# Nanobody mutants against a Hyphomicrobiales cobalamin adenosyltransferase

The target is a cobalamin adenosyltransferase from Hyphomicrobiales. The site comprises a strand with an available backbone edge, the neighbouring C-terminal helix, and a polar patch to one side.

Target sequence: MIETSMSQATALNVPCSIAVIGPDGYLLSFERQDGAMTGSVELAINKAFTAQIFNNGTDRLSVLAQPGAELFGIQHSHNGRVVVFGGGIPIQFQGQVIGAIGVSGGTVAEDVAIAETGAGILTERLVSCGA

Starting nanobody: EVQLLESGGGEVQPGGSLRLSCAASGFTLGYSQMSWYRQAPGKQREWVSTIFPSGNTEYAESVKGRFTISRDNAKNTLYLQMSSLRAEDTAVYYCAKQGHFYSPSIDDEEAIGYWGQGTLVTVKP

Here is the predicted structure of the unmutated complex.
């Protein structure tokens, strides 16, 4: 997952931080590319955290968190750790969140693309193993 | 804004061939896990095929050897080449983008974040 997402980030010329969180909410893996902004470190971790605890992509959570929407203000929850913009993607198996990936360092769109590539490769590996 | 626009549906004889297209916008198709689903009249929607960011593919047993999923990343377009068509292939075919959450269950419809409006394929005697 991280290796594939790092490859994607390099191909996009986007130095980033990438975090993977497990089913119990603990950080399982973290990589920071050389040149990734310091702010990307905590953001990547918090994007993965947010995606895992809410079972939702942080880009989708953004829609619900807009002024006037049902969850406006959710970014203040959990001591401000909730991130309401894209780059966090949960992994779900049999209705349960088994982990999440978080990416920060580029534009929001770049972060999402890098995270989707990593999540998709993990999905492919798990499908192959479960055959 | 993510949009998926299917085309290429129509009427075809048994044993015939058809190529469906899905034009994507608002994201880069080649970085996403993309799928085709179909829904026959009065039936539940069922998974047909998936292409992963790696380019590897998976197929439902009912279509293996007859259908080929592919993409053209330069055109941001997904394809489904259907051959040896049968009456049971009659359905509305949907292009689907995985993005709500990611799931190792290949046919997990709940993991689909975006759907096209569908294109009808009719296999007539």
């Amino acid at each position: 997952m991280i290796e594939t997402s790092m490859s994607q980030a390099t191909a996009l010329n986007v130095p980033c931080s990438i975090a993977v969180i497990g089913p119990d909410g603990y950080l399982l893996s973290f990589e920071r590319q050389d040149g990734a902004m310091t702010g990307s470190v905590e953001l990547a971790i918090n994007k993965a955290f947010t995606a895992q605890i809410f079972n939702n992509g942080t880009d989708r959570l953004s829609v619900l968190a807009q002024p006037g929407a049902e969850l406006f203000g959710i970014q203040h929850s959990h001591n401000g750790r909730v991130v309401v913009f894209g780059g966090g993607i949960p992994i779900q198996f049999q209705g349960q969140v088994i982990g999440a990936i978080g990416v920060s360092g580029g534009t929001v769109a770049e972060d999402v693309a890098i995270a989707e590539t990593g999540a998709g490769i993990l999905t492919e590996r798990l499908v192959s193993c479960g055959a | 804004e993510v949009q998926l626009l299917e085309s290429g549906g129509g009427e075809v004889q048994p044993g015939g061939s058809l190529r469906l297209s899905c034009a994507a916008s608002g994201f880069t198709l080649g970085y996403s896990q993309m799928s085709w689903y179909r829904q026959a009249p009065g039936k539940q929607r069922e998974w047909v095929s998936t292409i992963f960011p790696s380019g590897n593919t998976e197929y439902a047993e009912s279509v293996k050897g007859r259908f080929t999923i592919s993409r053209d990343n330069a055109k941001n377009t997904l394809y489904l080449q259907m051959s040896s068509l049968r009456a049971e292939d009659t359905a509305v075919y949907y292009c689907a983008k995985q993005g709500h959450f990611y799931s190792p269950s290949i046919d997990d419809e709940e993991a689909i974040g975006y759907w096209g409006q569908g294109t009808l394929v009719t296999v007539k005697p």

All structures and effects on binding here are a computational model's best guesses, and none is measured. Numbering is sequential along each chain and follows no antibody scheme. Each mutant is built on, and compared with, the best design so far, which I call the template.

## F52K

The model reports impaired binding for F52K. In the template, Phe52 of CDR2 lies against Thr123 and Glu124 on the target helix; with lysine, the nanobody cannot be placed reliably. A positive charge near glutamate looks attractive, but presumably cannot replace the ring's broad surface.

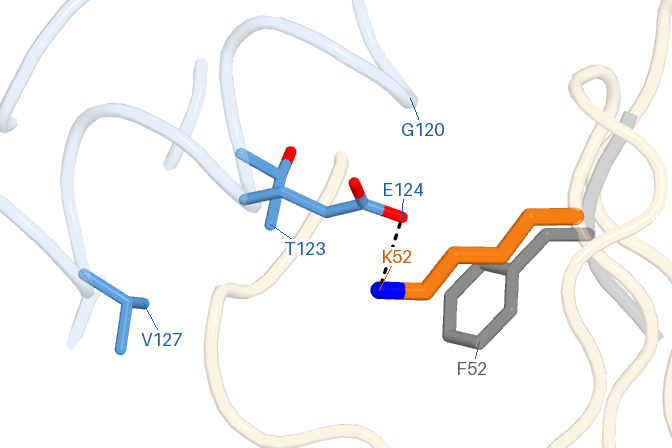
F52K beside target Gly120, Thr123, Glu124 and Val127, with the old side chain gray, the new one orange and target residues blue. Only one of the repeated predictions is pictured each time, with dashes for its possible hydrogen bonds; the text follows the consensus of the predictions, so the two can differ.

## G113W

The predicted affinity with G113W roughly equals the template's. Gly113 in CDR3 has no consistent partner, whereas tryptophan reaches target Arg60. Elsewhere, binder Gln33 gains a hydrogen bond to target Thr123, while binder Phe52 and Glu58 lose target Thr123 and Val127, respectively. Gains and losses may cancel, and glycine stays.

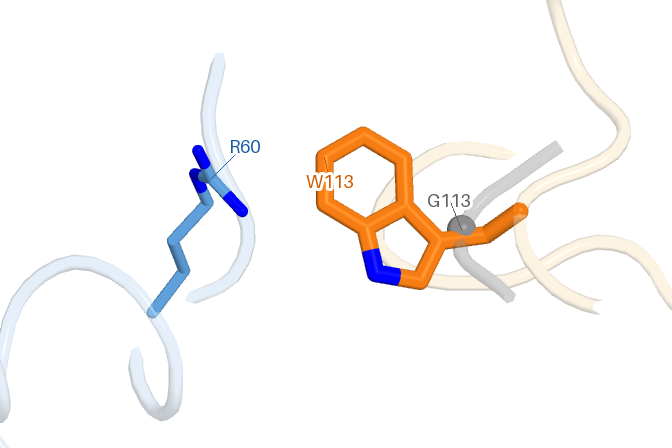
G113W with target Arg60.

## G99P

G99P pushes predicted binding downward. Binder Gly99 has no stable target contact, yet proline leaves the binding geometry uncertain. I suspect CDR3 needs a backbone conformation here that proline cannot adopt, or lacks room for its ring.

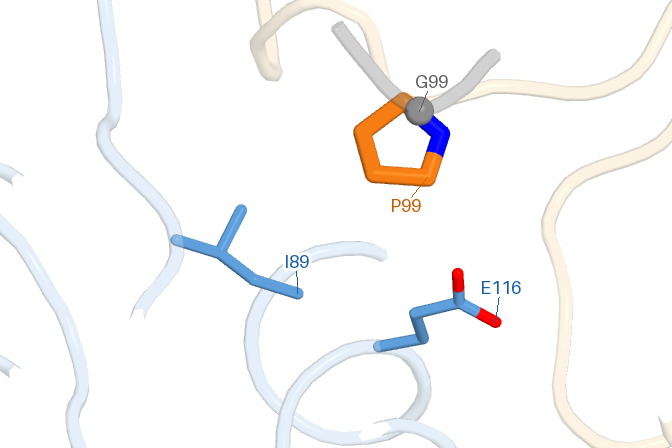
G99P with target Ile89 and Glu116.

## S105E

With S105E, the binder's modelled hold tightens. Ser105 in CDR3 only grazes target Phe93, while glutamate rests against it, probably by laying its methylene groups along the ring. This mutant becomes the template.

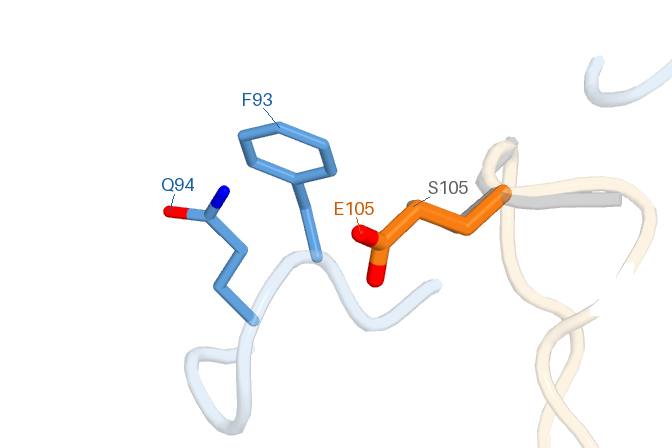
S105E beside target Phe93 and Gln94.

## F101Y

In silico, F101Y should leave affinity about the same. Either ring at this CDR3 position covers Pro90 and Gln92 on the target strand, and the added hydroxyl finds no evident partner. The template keeps phenylalanine.

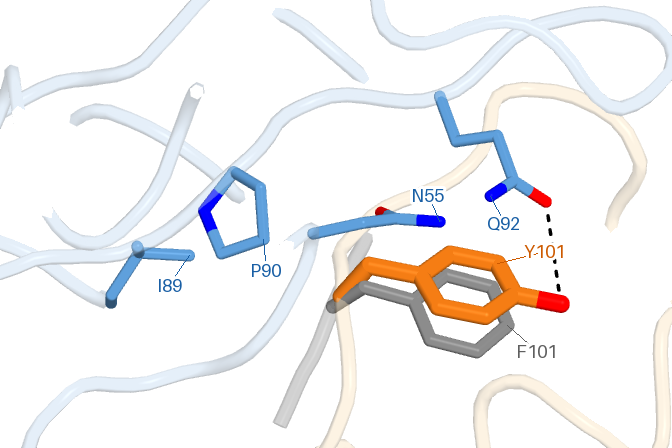
F101Y with target Ile89, Pro90 and Gln92.

## P104V

Introduced into this binder, P104V is predicted to be neutral. Valine keeps proline's contacts with target Phe93 and Leu126 and adds a main-chain hydrogen bond with target Gln92, plausibly through the amide hydrogen that proline lacks. Lost rigidity may offset that bond. The template is unchanged.

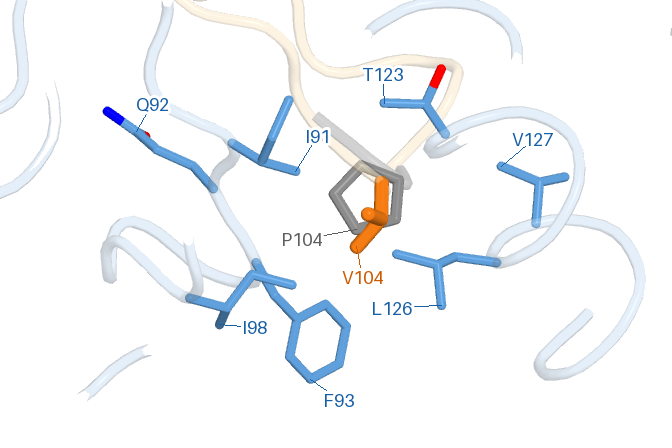
P104V among target Gln92, Phe93, Leu126 and Val127.

## E105D

The model returns essentially unaltered binding for E105D. Aspartate still leans on target Phe93, so either acid appears to supply the contact that serine hardly makes. Glutamate stays.

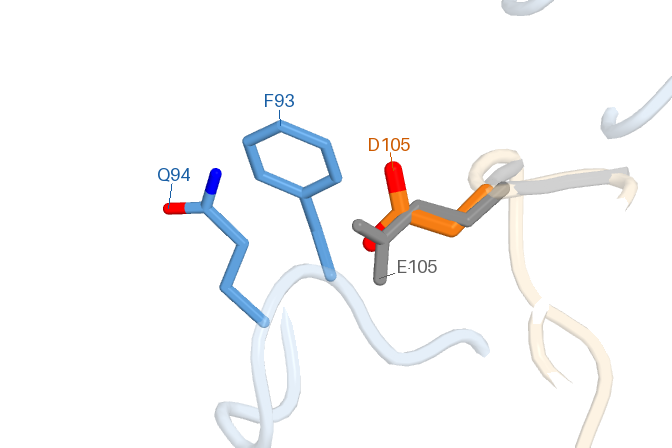
E105D beside target Phe93 and Gln94.

## I106L

The computed affinity conferred by I106L exceeds the template's. Both isomers contact Val127 on the target helix, so the contacts alone do not explain the gain. Moving the branch outward may give a better hydrophobic fit. Leu106 is carried forward alongside Glu105.

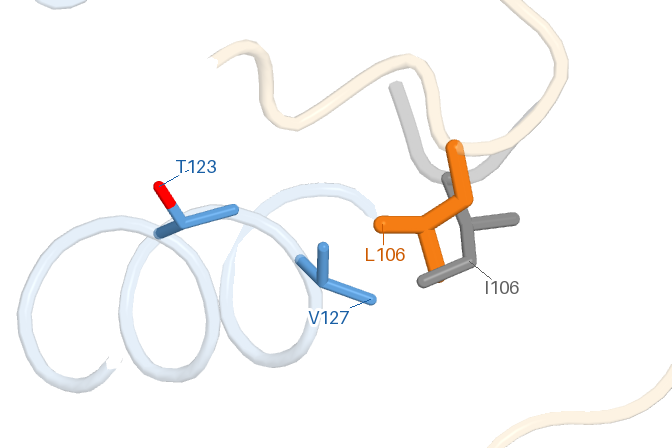
I106L with target Thr123 and Val127.

## Y31F + F52Y

Y31F + F52Y drives predicted binding sharply downward. Binder residue 31 still touches target Gln8 and hydrogen-bonds through its backbone to target Thr117, and binder residue 52 still covers target Thr123 and Glu124. Only the contact between binder Glu105 and target Gln94 disappears, which hardly explains so large a drop. Neither mutation can be blamed separately, and both are dropped.

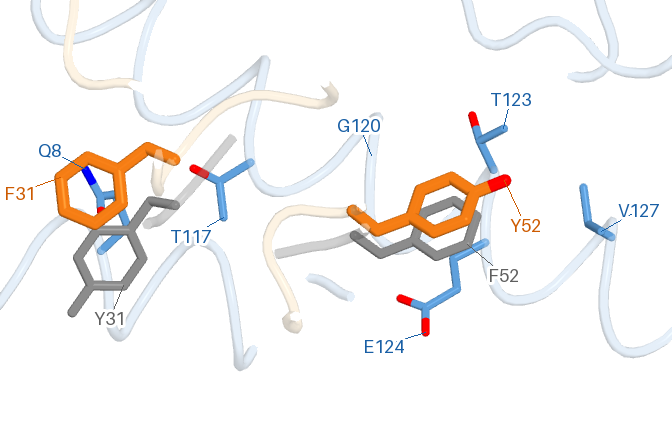
Y31F + F52Y with target Gln8, Thr117, Thr123 and Glu124.

## K97S

With K97S, the hold on the target is expected to loosen. Binder Lys97 forms a salt bridge with target Glu116, whereas the short, uncharged serine makes no lasting contact. Losing that charge pair is the likely cost, and lysine stays.

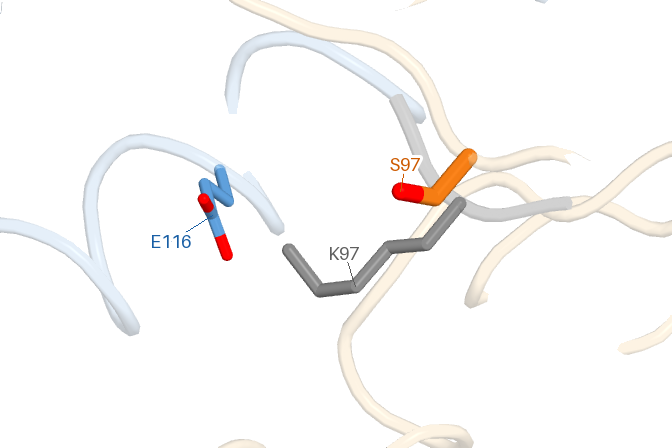
K97S with target Glu116.

## F101L

In silico, F101L should not appreciably alter affinity. Leucine retains target Gln92 but gives up target Pro90, suggesting that an aromatic ring is dispensable here. The mutation is not kept.

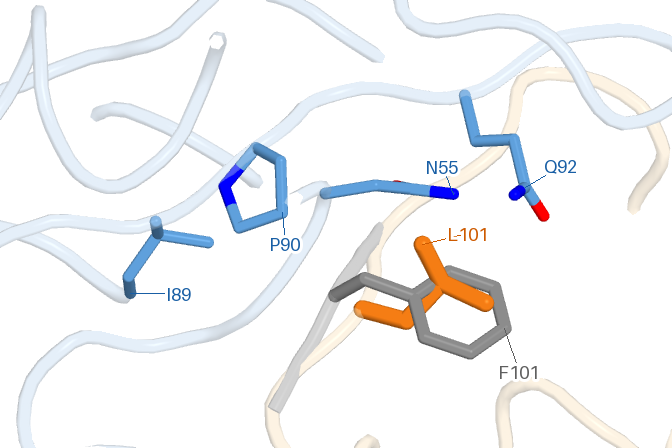
F101L with target Ile89, Pro90 and Gln92.

## H100E

Introduced into this template, H100E is a major predicted setback. Binder His100 lies against target Arg60, and with glutamate no dependable arrangement of the complex emerges. Repulsion from nearby target Asp59 may outweigh attraction to the arginine, at least as this template holds its loop. Histidine stays.

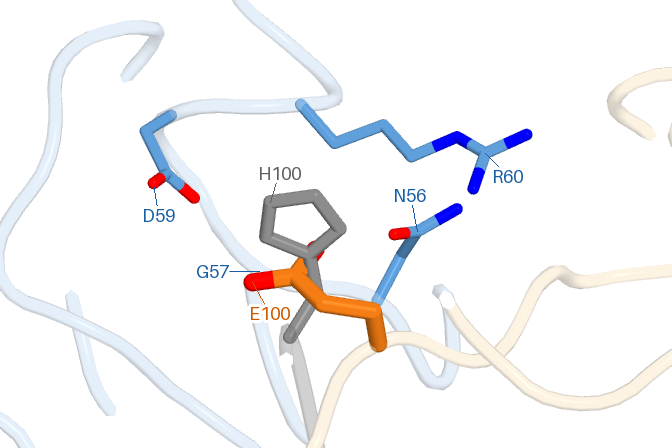
H100E with target Asn56, Gly57, Asp59 and Arg60.

## E58M

The model shows practically unaltered binding for E58M. Glutamate and methionine at this CDR2 position both touch target Val127. A more hydrophobic partner apparently adds little here, and the template stands.

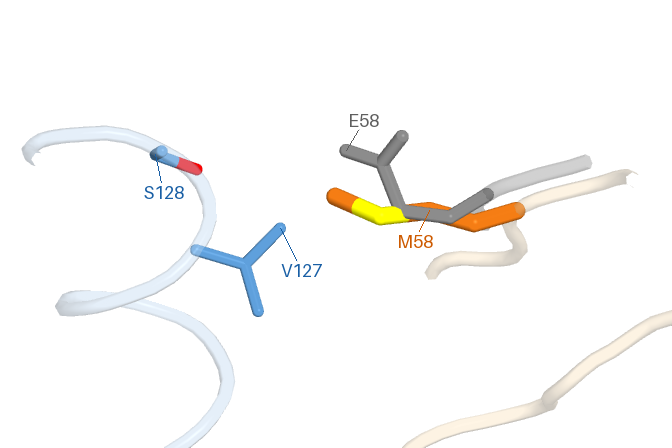
E58M beside target Val127 and Ser128.

## S54K + Y102D

The predicted affinity with S54K + Y102D trails far behind the template's. Binder Ser54 normally hydrogen-bonds to target Glu124. Binder Tyr102 nestles among target Ile89, Glu116, Ala119 and Gly120 while its backbone pairs with target Pro90 and Gln92. The mutant cannot be positioned convincingly and is dropped. Putting a carboxylate into that largely nonpolar niche looks costly, although the two effects are not separated.

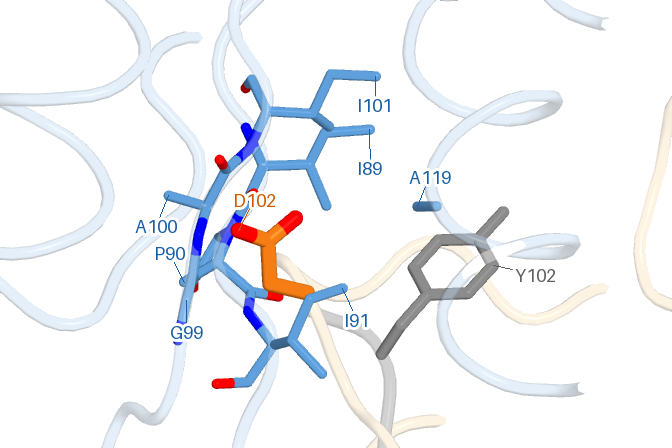
Y102D laid onto the template's pose, with target Ile89, Pro90, Ile91 and Ala119.

## F101Y + P104V

F101Y + P104V pushes computed binding upward. Binder Tyr101 stays over target Pro90 and Gln92. Binder Val104 keeps target Phe93 and Leu126, adds target Val127, and pairs its backbone with target Gln92. Meanwhile, binder Ser103 loses its hydrogen bond to that glutamine's backbone, and binder Tyr102 leaves target Glu116.

Each mutation alone is neutral on the earlier template lacking Leu106, so the gain may depend on their combination, on that leucine, or on both. The pair enters the template.

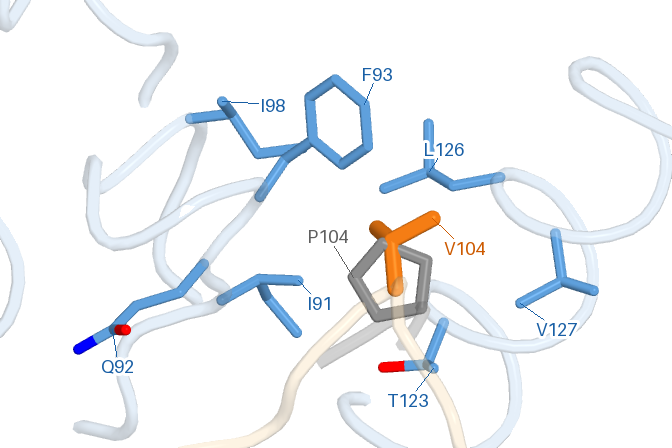
P104V among target Gln92, Phe93, Leu126 and Val127.

## P53I + Q98S

With P53I + Q98S, the modelled hold is about unchanged. Isoleucine covers target Thr117, Gly120 and Ile121 just as proline does, and serine merely brushes target Glu116, where glutamine has no regular partner. Other contacts shuffle: binder Tyr102 regains target Glu116, for example, while binder Phe52 trades target Thr123 for Val127. Neither mutation is retained.

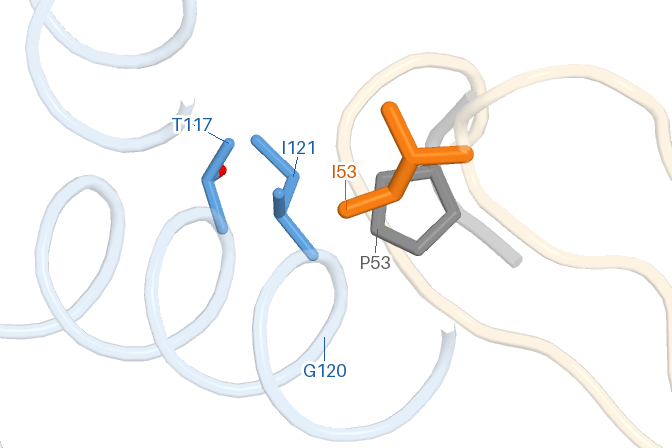
P53I with target Thr117, Gly120 and Ile121.

## H100E on the Tyr101 and Val104 template

In silico, H100E should now make little difference to affinity. In this template, binder His100 has a main-chain hydrogen bond with target Gly57. Glutamate preserves both that bond and the contact with target Arg60, despite sitting near the negative charge of target Asp59. A better anchored loop may tolerate what the earlier one cannot. Histidine is kept.

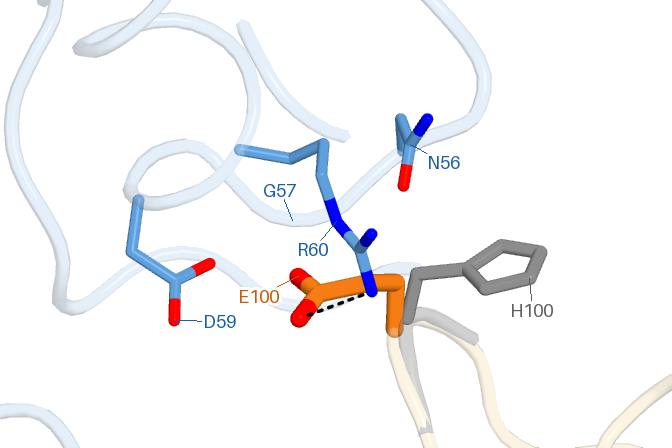
H100E with target Asn56, Gly57, Asp59 and Arg60.

## Q98P

Introduced into this binder, Q98P is a predicted improvement and is kept. Neither glutamine nor proline makes a persistent target contact, so the effect seems indirect. Proline may restrict the base of CDR3 to a shape suited to binding.

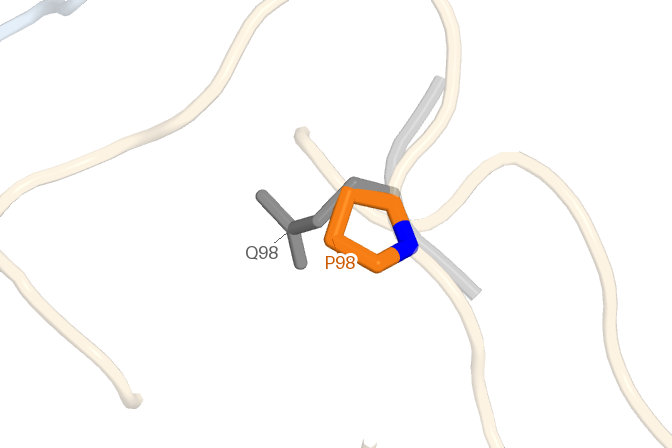
Q98P, with no target residue close enough to be drawn.

## Q98P + F101Y + P104V + S105E + I106L

This combination is the best of the series. It is predicted to bind far better than the starting nanobody, and its interface is modelled with confidence.

Final sequence: EVQLLESGGGEVQPGGSLRLSCAASGFTLGYSQMSWYRQAPGKQREWVSTIFPSGNTEYAESVKGRFTISRDNAKNTLYLQMSSLRAEDTAVYYCAKPGHYYSVELDDEEAIGYWGQGTLVTVKP

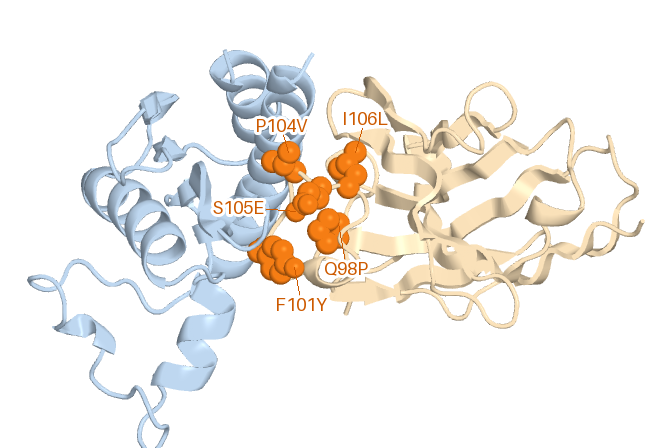
The final complex, with the target pale blue, the binder pale orange and side chains that differ from the start as orange spheres.

## What this target wants from a binder

The predictions favor a CDR3 that pairs its backbone with the target strand and fills the hydrophobic surface between strand and helix. Binder Tyr102 and Val104 do both, bonding to target Pro90 and Gln92. Around them, the model prefers leucine at binder position 106 against target Val127, and an acidic residue over serine at 105 beside target Phe93. Binder position 101 accepts an aromatic ring or leucine, and proline suits 98 without directly engaging the target.

Along the helix, the favored binder keeps Lys97 opposite target Glu116 and Phe52 against target Glu124, which also takes hydrogen bonds from the binder's small polar Ser54 and Asn56. At the polar patch, binder His100 is the safer choice, since tolerance of glutamate depends on the template.

The predictions argue against lysine at binder position 52, serine at 97 and proline at 99, and against the pairs Y31F + F52Y and S54K + Y102D. Extra hydrophobic bulk at binder position 58 or 113 brings no computed benefit.